# A helical minibinder against a DUF1488 protein

The target, a DUF1488 domain-containing protein from Burkholderiaceae: MNIHYSNDAPRFDGANLQLHFVAEVDGEALDCAITAEALEDHFGAQSALEGPLREAFARGQSRIHAVCTRAIEQGGGAVVLHSGRFRAPNVPDVPDLPDALH

The starting minibinder, 91 residues long: MADTREERERRRYFLRAYYEHKQELVNRVFRSANPSTSREELEEIFSDQLEEFREKLEEIARNPEEREYAERLTEELKREIDRRMDELYNQ

Co-folded model of the target and the binder:
Amino acid sequence: MNIHYSNDAPRFDGANLQLHFVAEVDGEALDCAITAEALEDHFGAQSALEGPLREAFARGQSRIHAVCTRAIEQGGGAVVLHSGRFRAPNVPDVPDLPDALH
Amino acid sequence: MADTREERERRRYFLRAYYEHKQELVNRVFRSANPSTSREELEEIFSDQLEEFREKLEEIARNPEEREYAERLTEELKREIDRRMDELYNQ
Repeated sequence: MNIHYSNDAPRFDGANLQLHFVAEVDGEALDCAITAEALEDHFGAQSALEGPLREAFARGQSRIHAVCTRAIEQGGGAVVLHSGRFRAPNVPDVPDLPDALH
Repeated sequence: MADTREERERRRYFLRAYYEHKQELVNRVFRSANPSTSREELEEIFSDQLEEFREKLEEIARNPEEREYAERLTEELKREIDRRMDELYNQ
């Protein structure tokens, strides 16, 4: 399974308080998203306004993609990443999120 | 100081209302805009809609802190509308 992510800015979805991004899975585009709650809880978004959410997404882009990849592999399709996907005790094994940065 | 789960959920409730009513307001205003609509006329429409918007957010507030948050969101919408008006009229 080959999963690629665009570097395009995510699309803001105010009705659902989500940022949408495309995962290209074996040549097919999947519309994935991350919730404002997840961005606030785990990526430093100061509010669920579009600007702060985009800043948090940019800060966490690598980890967001890694978690999204794991979720796609488990579920086989497009996913909305809720805050629970990023909690440390239950975080799936994501190879790109080691504590070695400290 | 502490953001409880309930406080965060309340803020997101406000922001769902913010974006829902913002979309409604923007839709009403852009339906009204045409090449002959002056900026002053459109600003009067925005002003009326913004006051209705403010009332809707204030209606959900349960305490002074939430009223202050509603006011900040209303100011954010005003700044966004002003930017879109500048773009529409090339100012």

The site on the target combined Phe12 and Leu17 from strands, the loop residues Gly14, Ala15, Asn16, Ala48 and Leu49, and a helical stretch bearing Ala36 and the acidic Glu37, Glu40 and Asp41. The binder faced it with helix 1, initially through Arg12, Leu15, Arg16 and Tyr19. All structures and binding outcomes here were predicted by computer modelling, and none was measured.

Each variant was built on the parent sequence, meaning the best design up to that point, and compared with it. Substitutions always refer to the binder.

## The binder loop and the middle of helix 1

A61I left the binder with much stronger predicted binding. Position 61 lay in a loop, where neither alanine nor isoleucine made steady contact with the target. Elsewhere, Tyr69 in binder helix 3 came to rest against target Leu49, while binder Tyr19 lost its contact with target Leu17. The larger hydrophobic side chain may have adjusted the binder's own packing and so acted indirectly. This variant became the parent sequence.

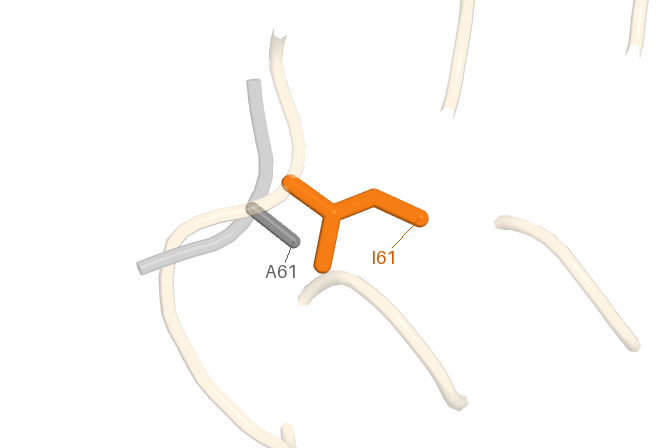
A61I, with the old binder laid onto the new pose and no target residue near enough to draw; close-ups show the old side chain in gray, the new one in orange and target residues in blue. The close-ups each come from a single predicted structure, whose polar contacts are dashed; the text follows the consensus of the predictions, so the two can differ.

The model suggested that L15Y left affinity far lower than before. Binder Leu15 had nestled against the target's Ala48 and Leu49, a nonpolar surface well suited to an aliphatic side chain. With tyrosine, the binder could not be placed reliably, perhaps because the rigid ring lacked leucine's fit. Leucine was retained.

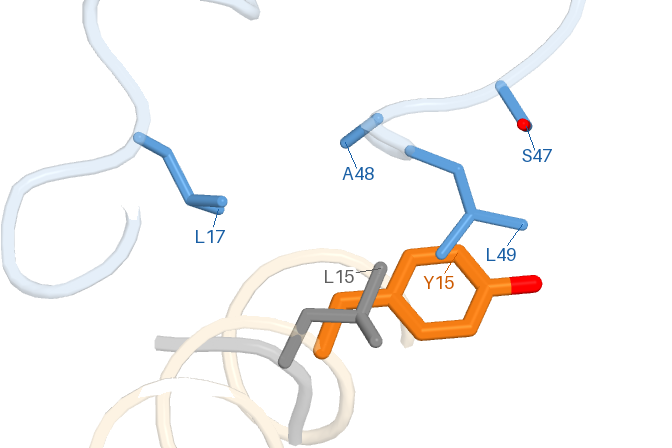
L15Y beside target Leu17, Ser47, Ala48 and Leu49.

For R16K/Y19A/E20S, the computed result was much weaker binding. Lys16 still lay against target Leu17, as arginine had. Ala19, however, only grazed target Gly14 and Ala15, whereas the tyrosine ring had covered Phe12 and Gly14. Ser20 also lost the contact that glutamate had made with target Ala15. Losing the ring was a plausible cause, though the substitutions were not separated. None was kept.

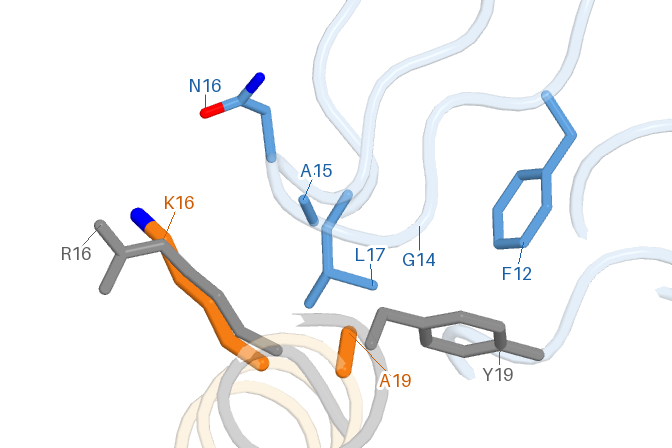
R16K/Y19A with target Phe12, Gly14, Ala15, Asn16 and Leu17.

With R5M, predicted binding stayed roughly where it was. Near the start of helix 1, neither arginine nor methionine touched the target steadily. Binder Arg12 stopped packing against target Glu40, at no evident cost. The parent sequence was unchanged.

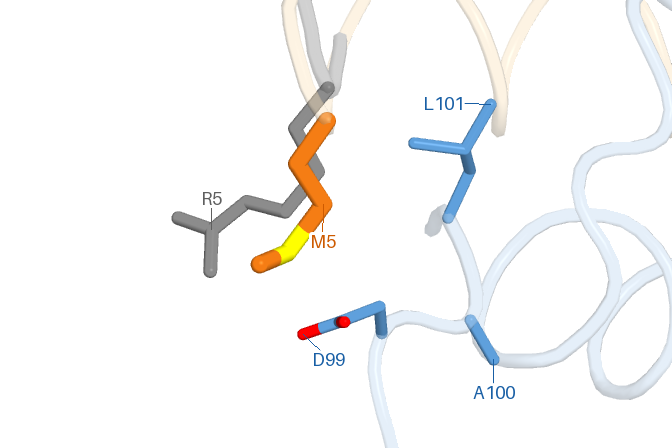
R5M with target Asp99, Ala100 and Leu101.

L15M left a far weaker binder in the prediction. The contacts of binder Leu15 with target Ala48 and Leu49 gave way to an uncertain binding mode. Methionine is hydrophobic and close to leucine in size, but unbranched and more flexible. Taken with L15Y, this suggested that the position depended on leucine's particular shape, and leucine again stayed.

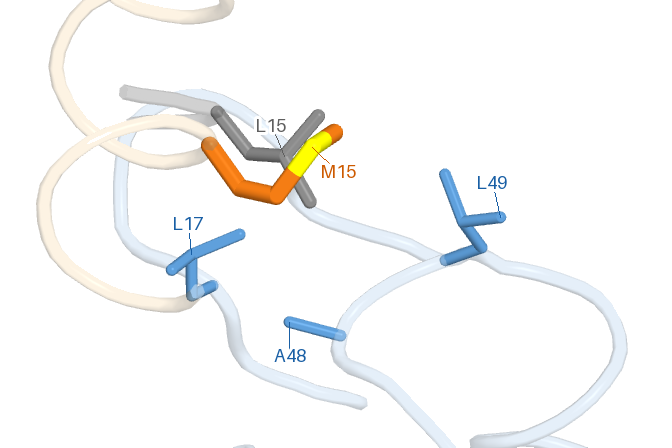
L15M near target Leu17, Ala48 and Leu49.

## Helix 1 and the target's acidic patch

According to the model, R5M/R12K/Y19F lowered affinity sharply. Binder Arg12 had lain along target Leu17, Ala36, Glu37 and Glu40, forming a salt bridge with Glu40, and binder Tyr19 had covered target Phe12 and Gly14. The variant had no dependable pose. Since R5M alone had been about neutral, suspicion fell on the other substitutions: lysine lacks arginine's reach and broad guanidinium group, and phenylalanine lacks tyrosine's hydroxyl. The variant was dropped.

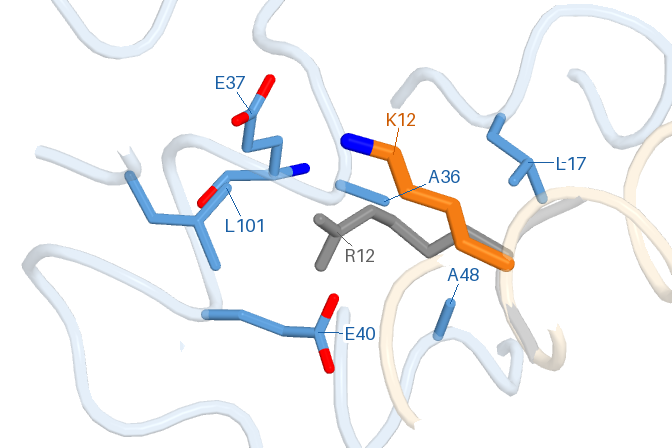
R12K, with the variant laid onto the earlier design's pose, among target Leu17, Ala36, Glu37, Glu40, Ala48 and Leu101.

The calculation for R12V/E20L/Y69W gave much weaker binding, and no convincing complex emerged. Valine could not reproduce the salt bridge from binder Arg12 to target Glu40. The other substitutions altered side chains that had rested on target Ala15 and Leu49, so the missing charge was only one possible explanation. The parent sequence stood.

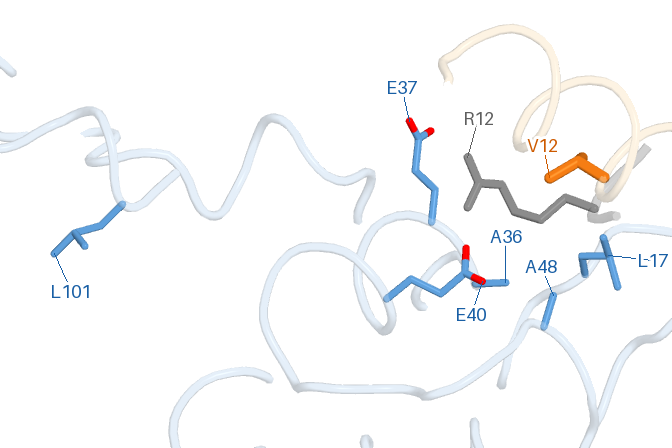
R12V with target Leu17, Ala36, Glu37, Glu40, Ala48 and Leu101.

What happened to predicted binding with R11Y was that it fell steeply. Binder Arg11 had only brushed target Gln46 and Ser47, yet the tyrosine variant could not be positioned with confidence. Such light contacts did not explain so large a loss. Arginine was kept.

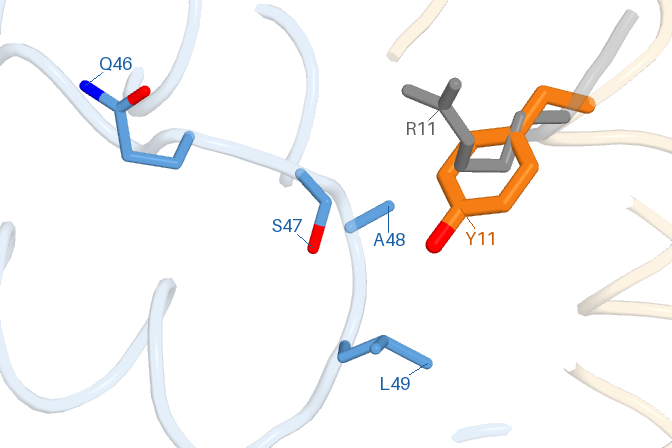
R11Y beside target Gln46, Ser47, Ala48 and Leu49.

R5V/R8Q/R16N left the binder much weaker by prediction, without a well-defined pose. In the parent sequence, Arg5 had no steady partner, Arg8 skimmed target Glu40 and Arg16 lay against target Leu17. Removing these positive charges may have reduced attraction to the acidic patch, and the short asparagine may have covered Leu17 poorly. The set was discarded.

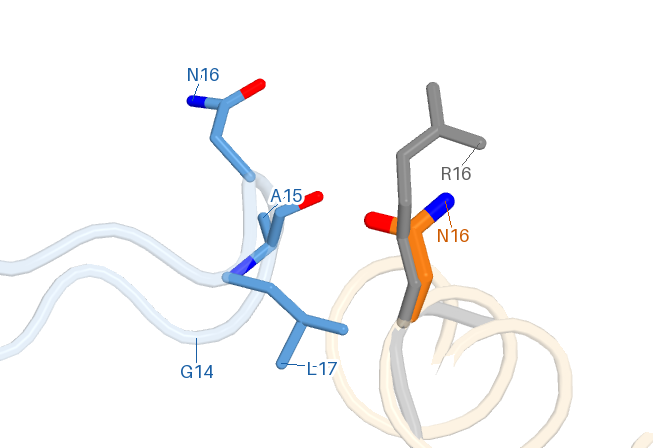
R16N, with the variant laid onto the earlier design's pose, near target Gly14, Ala15, Asn16 and Leu17.

The model put affinity with R5W/R8A far below that of the parent sequence, and the binder's placement became unreliable. Of the replaced residues, only Arg8 had reached the target, lightly touching Glu40. Because charge acts over a distance, it may have mattered more than that contact implied, although the bulky Trp5 could also have been responsible. Neither substitution was adopted.

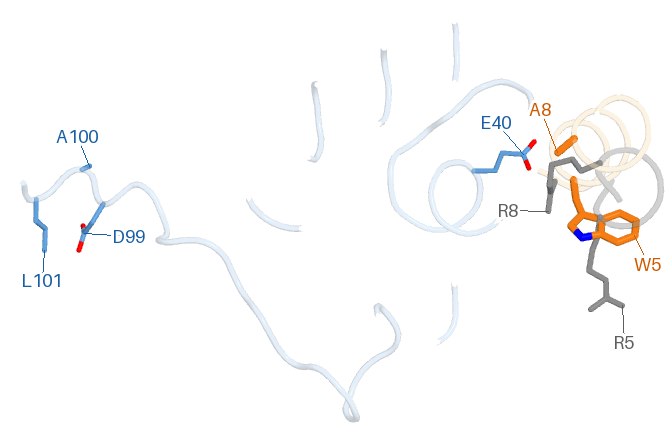
R5W/R8A with target Glu40, Asp99, Ala100 and Leu101.

## The contacts around target Phe12 and Leu17

Computed for Y19H/R62G/Y69I was tighter binding to the target. His19 covered target Phe12 and Gly14 as tyrosine had, consistent with a flat ring lying well over glycine's exposed backbone. Loop position 62 stayed out of contact, and Ile69 only grazed target Leu49, where tyrosine had packed. Meanwhile, binder Leu15 gained contact with target Leu17, and binder Arg12 ceased packing on target Glu40. Helix 1 may have seated better, but no single substitution could be credited. The whole set entered the parent sequence.

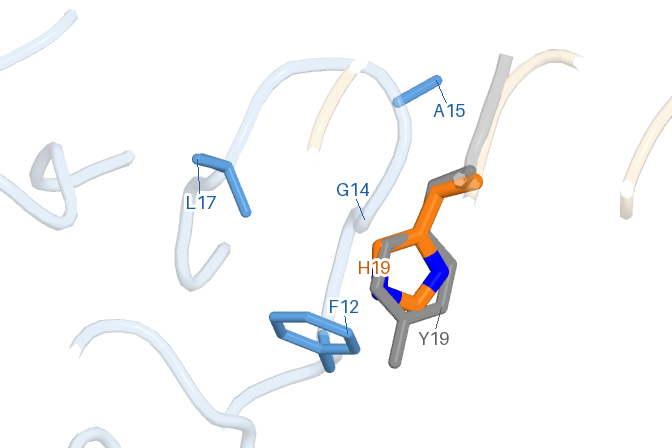
Y19H with target Phe12, Gly14, Ala15 and Leu17.

Predicted binding dropped a long way with L15M/R16A, and the model settled on no trustworthy arrangement. Binder Leu15 had been bridging target Leu17, Ala48 and Leu49, with binder Arg16 also against Leu17. L15M had already been very costly in an earlier parent sequence, so this result said little about alanine at position 16. Both original residues remained.

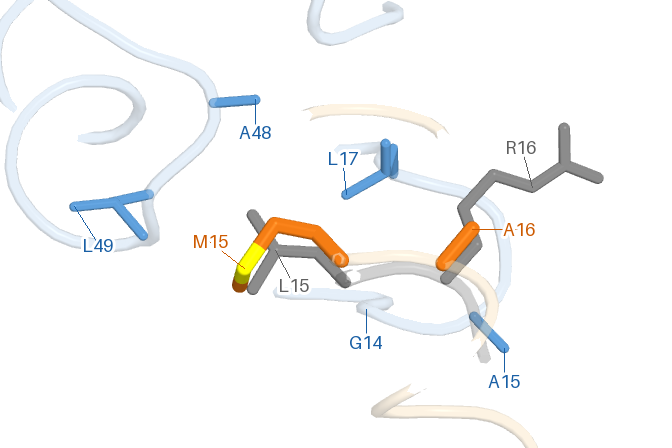
L15M/R16A near target Gly14, Ala15, Leu17, Ala48 and Leu49.

H19W/Q23V made for a much weaker binder in the model. Trp19 kept histidine's contacts with target Phe12 and Gly14 and extended to Ala15, while Val23 lost glutamine's faint touch on that alanine. The contacts alone did not account for the drop. The larger ring may have fitted awkwardly, or valine, a poor helix former, may have disturbed helix 1. The variant was set aside.

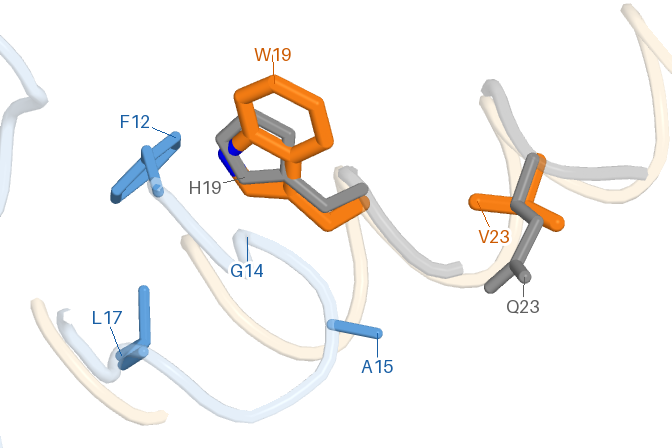
H19W/Q23V with target Phe12, Gly14, Ala15 and Leu17.

The model suggested that R16W left affinity greatly reduced. Binder Arg16 had packed against target Leu17, whereas the tryptophan variant found no credible pose. Arginine offers a slender, flexible chain for nonpolar contact together with a charged tip, and a bulky neutral ring apparently could not stand in for that combination. Arg16 was retained.

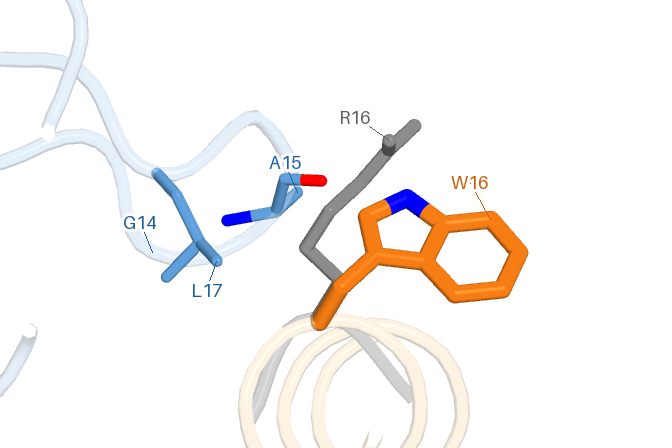
R16W beside target Gly14, Ala15 and Leu17.

## Along helix 1, from position 5 to position 20

The computation for R5P/Y18F showed essentially unaltered binding. Neither position contacted the target steadily before or after, and the loss of a contact between binder Arg12 and target Ala48 had little apparent effect. Proline usually disrupts helices, but was probably tolerated this close to the helix's beginning. The parent sequence was not replaced.

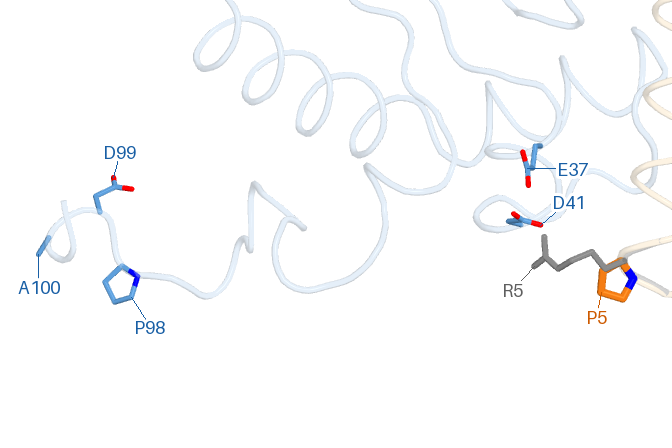
R5P with target Glu37, Asp41, Pro98, Asp99 and Ala100.

With E20R/N63D, predicted binding went up. Arg20 rested on target Ala15, as glutamate had, and loop position 63 remained away from the target. Here too, binder Arg12 lost contact with target Ala48. These contacts offered no clear reason for the gain. Removing a negative charge that faced an acidic target may have helped, as may a change in the binder's loop. Both substitutions were carried forward.

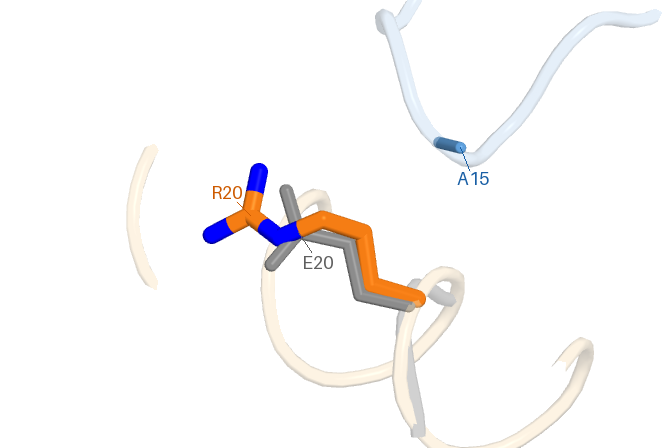
E20R next to target Ala15.

R20Q left an about equally good binder by prediction. Gln20 preserved the packing on target Ala15 and added a hydrogen bond to its backbone. Elsewhere, binder Arg5 came close to target Arg87, a potentially repulsive pairing. The even result suggested that position 20 did not need a positive charge. Arg20 stayed in the parent sequence.

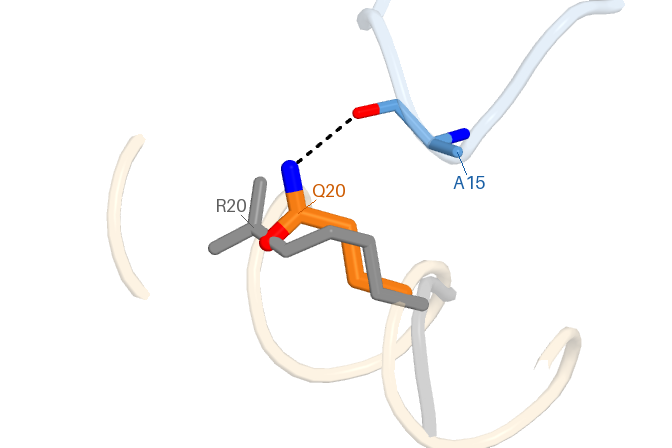
R20Q next to target Ala15.

The model indicated that R12Q/R16Q left affinity far lower, with no reliable pose. Binder Arg12 had packed on target Leu17, Ala36 and Glu37 and formed salt bridges with Glu37 and Glu40, while binder Arg16 had lain against target Asn16 and Leu17. Glutamine can hydrogen-bond, but it is shorter and uncharged, so both reach and ion pairing were probably lost. The arginines were kept.

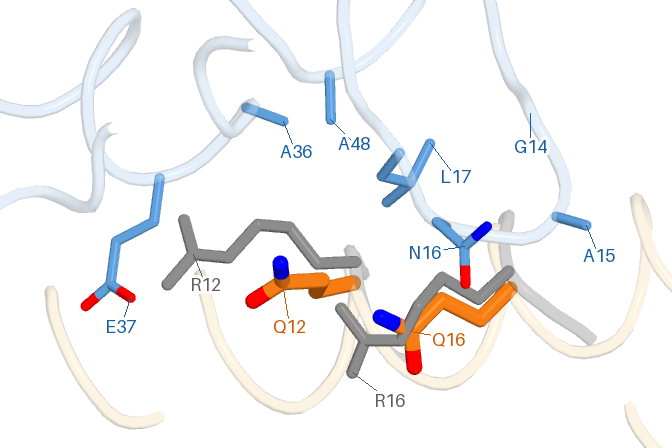
R12Q/R16Q, with the variant laid onto the earlier design's pose, among target Gly14, Ala15, Asn16, Leu17, Ala36, Glu37 and Ala48.

## The whole interface

The best design overall carried Y19H/E20R/A61I/R62G/N63D/Y69I, had a confidently modelled interface, and was predicted to bind far more strongly than the starting design.

Its sequence: MADTREERERRRYFLRAYHRHKQELVNRVFRSANPSTSREELEEIFSDQLEEFREKLEEIIGDPEEREIAERLTEELKREIDRRMDELYNQ

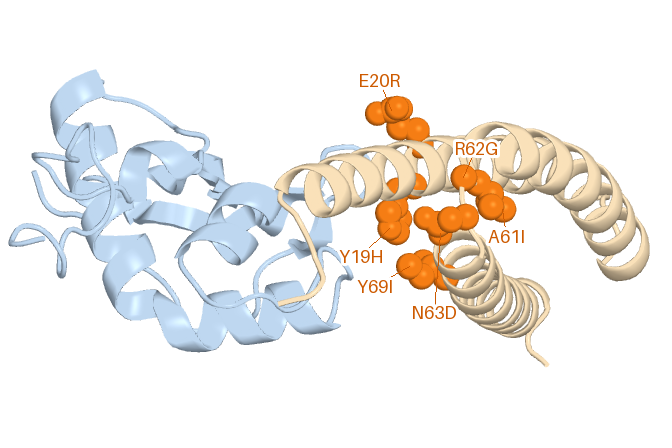
The whole final complex, with the target in pale blue, the binder in pale orange and the side chains that differ from the start as orange spheres.

The predictions favored a helix that joined positive charge to closely fitted nonpolar packing. On the charged side, binder Arg12 paired with target Glu37 and Glu40 while packing on Leu17 and Ala36. Every variant that replaced it fared much worse, though each had other substitutions too. In the final model, binder Arg8 also paired with target Asp41 and binder Arg5 with target Glu37, although position 5 had tolerated methionine and proline. Binder Glu9 sat near target Glu37, a possible repulsion that went untested.

For packing, the predictions favored leucine at binder position 15, against target Leu17, Ala48 and Leu49, and arginine at 16, along target Asn16 and Leu17. A modest ring such as histidine suited position 19, over target Phe12 and Gly14, and either arginine or glutamine served at 20, beside target Ala15. From helix 3, binder Leu73 added contact with target Leu49. Isoleucine was favored at loop position 61, despite making no steady contact with the target.

The predictions argued against tyrosine or methionine at binder position 15, tyrosine at 11 and tryptophan at 16. Less directly, they also argued against alanine or tryptophan at 19, and against stripping arginines from the face of helix 1 that met the acidic patch.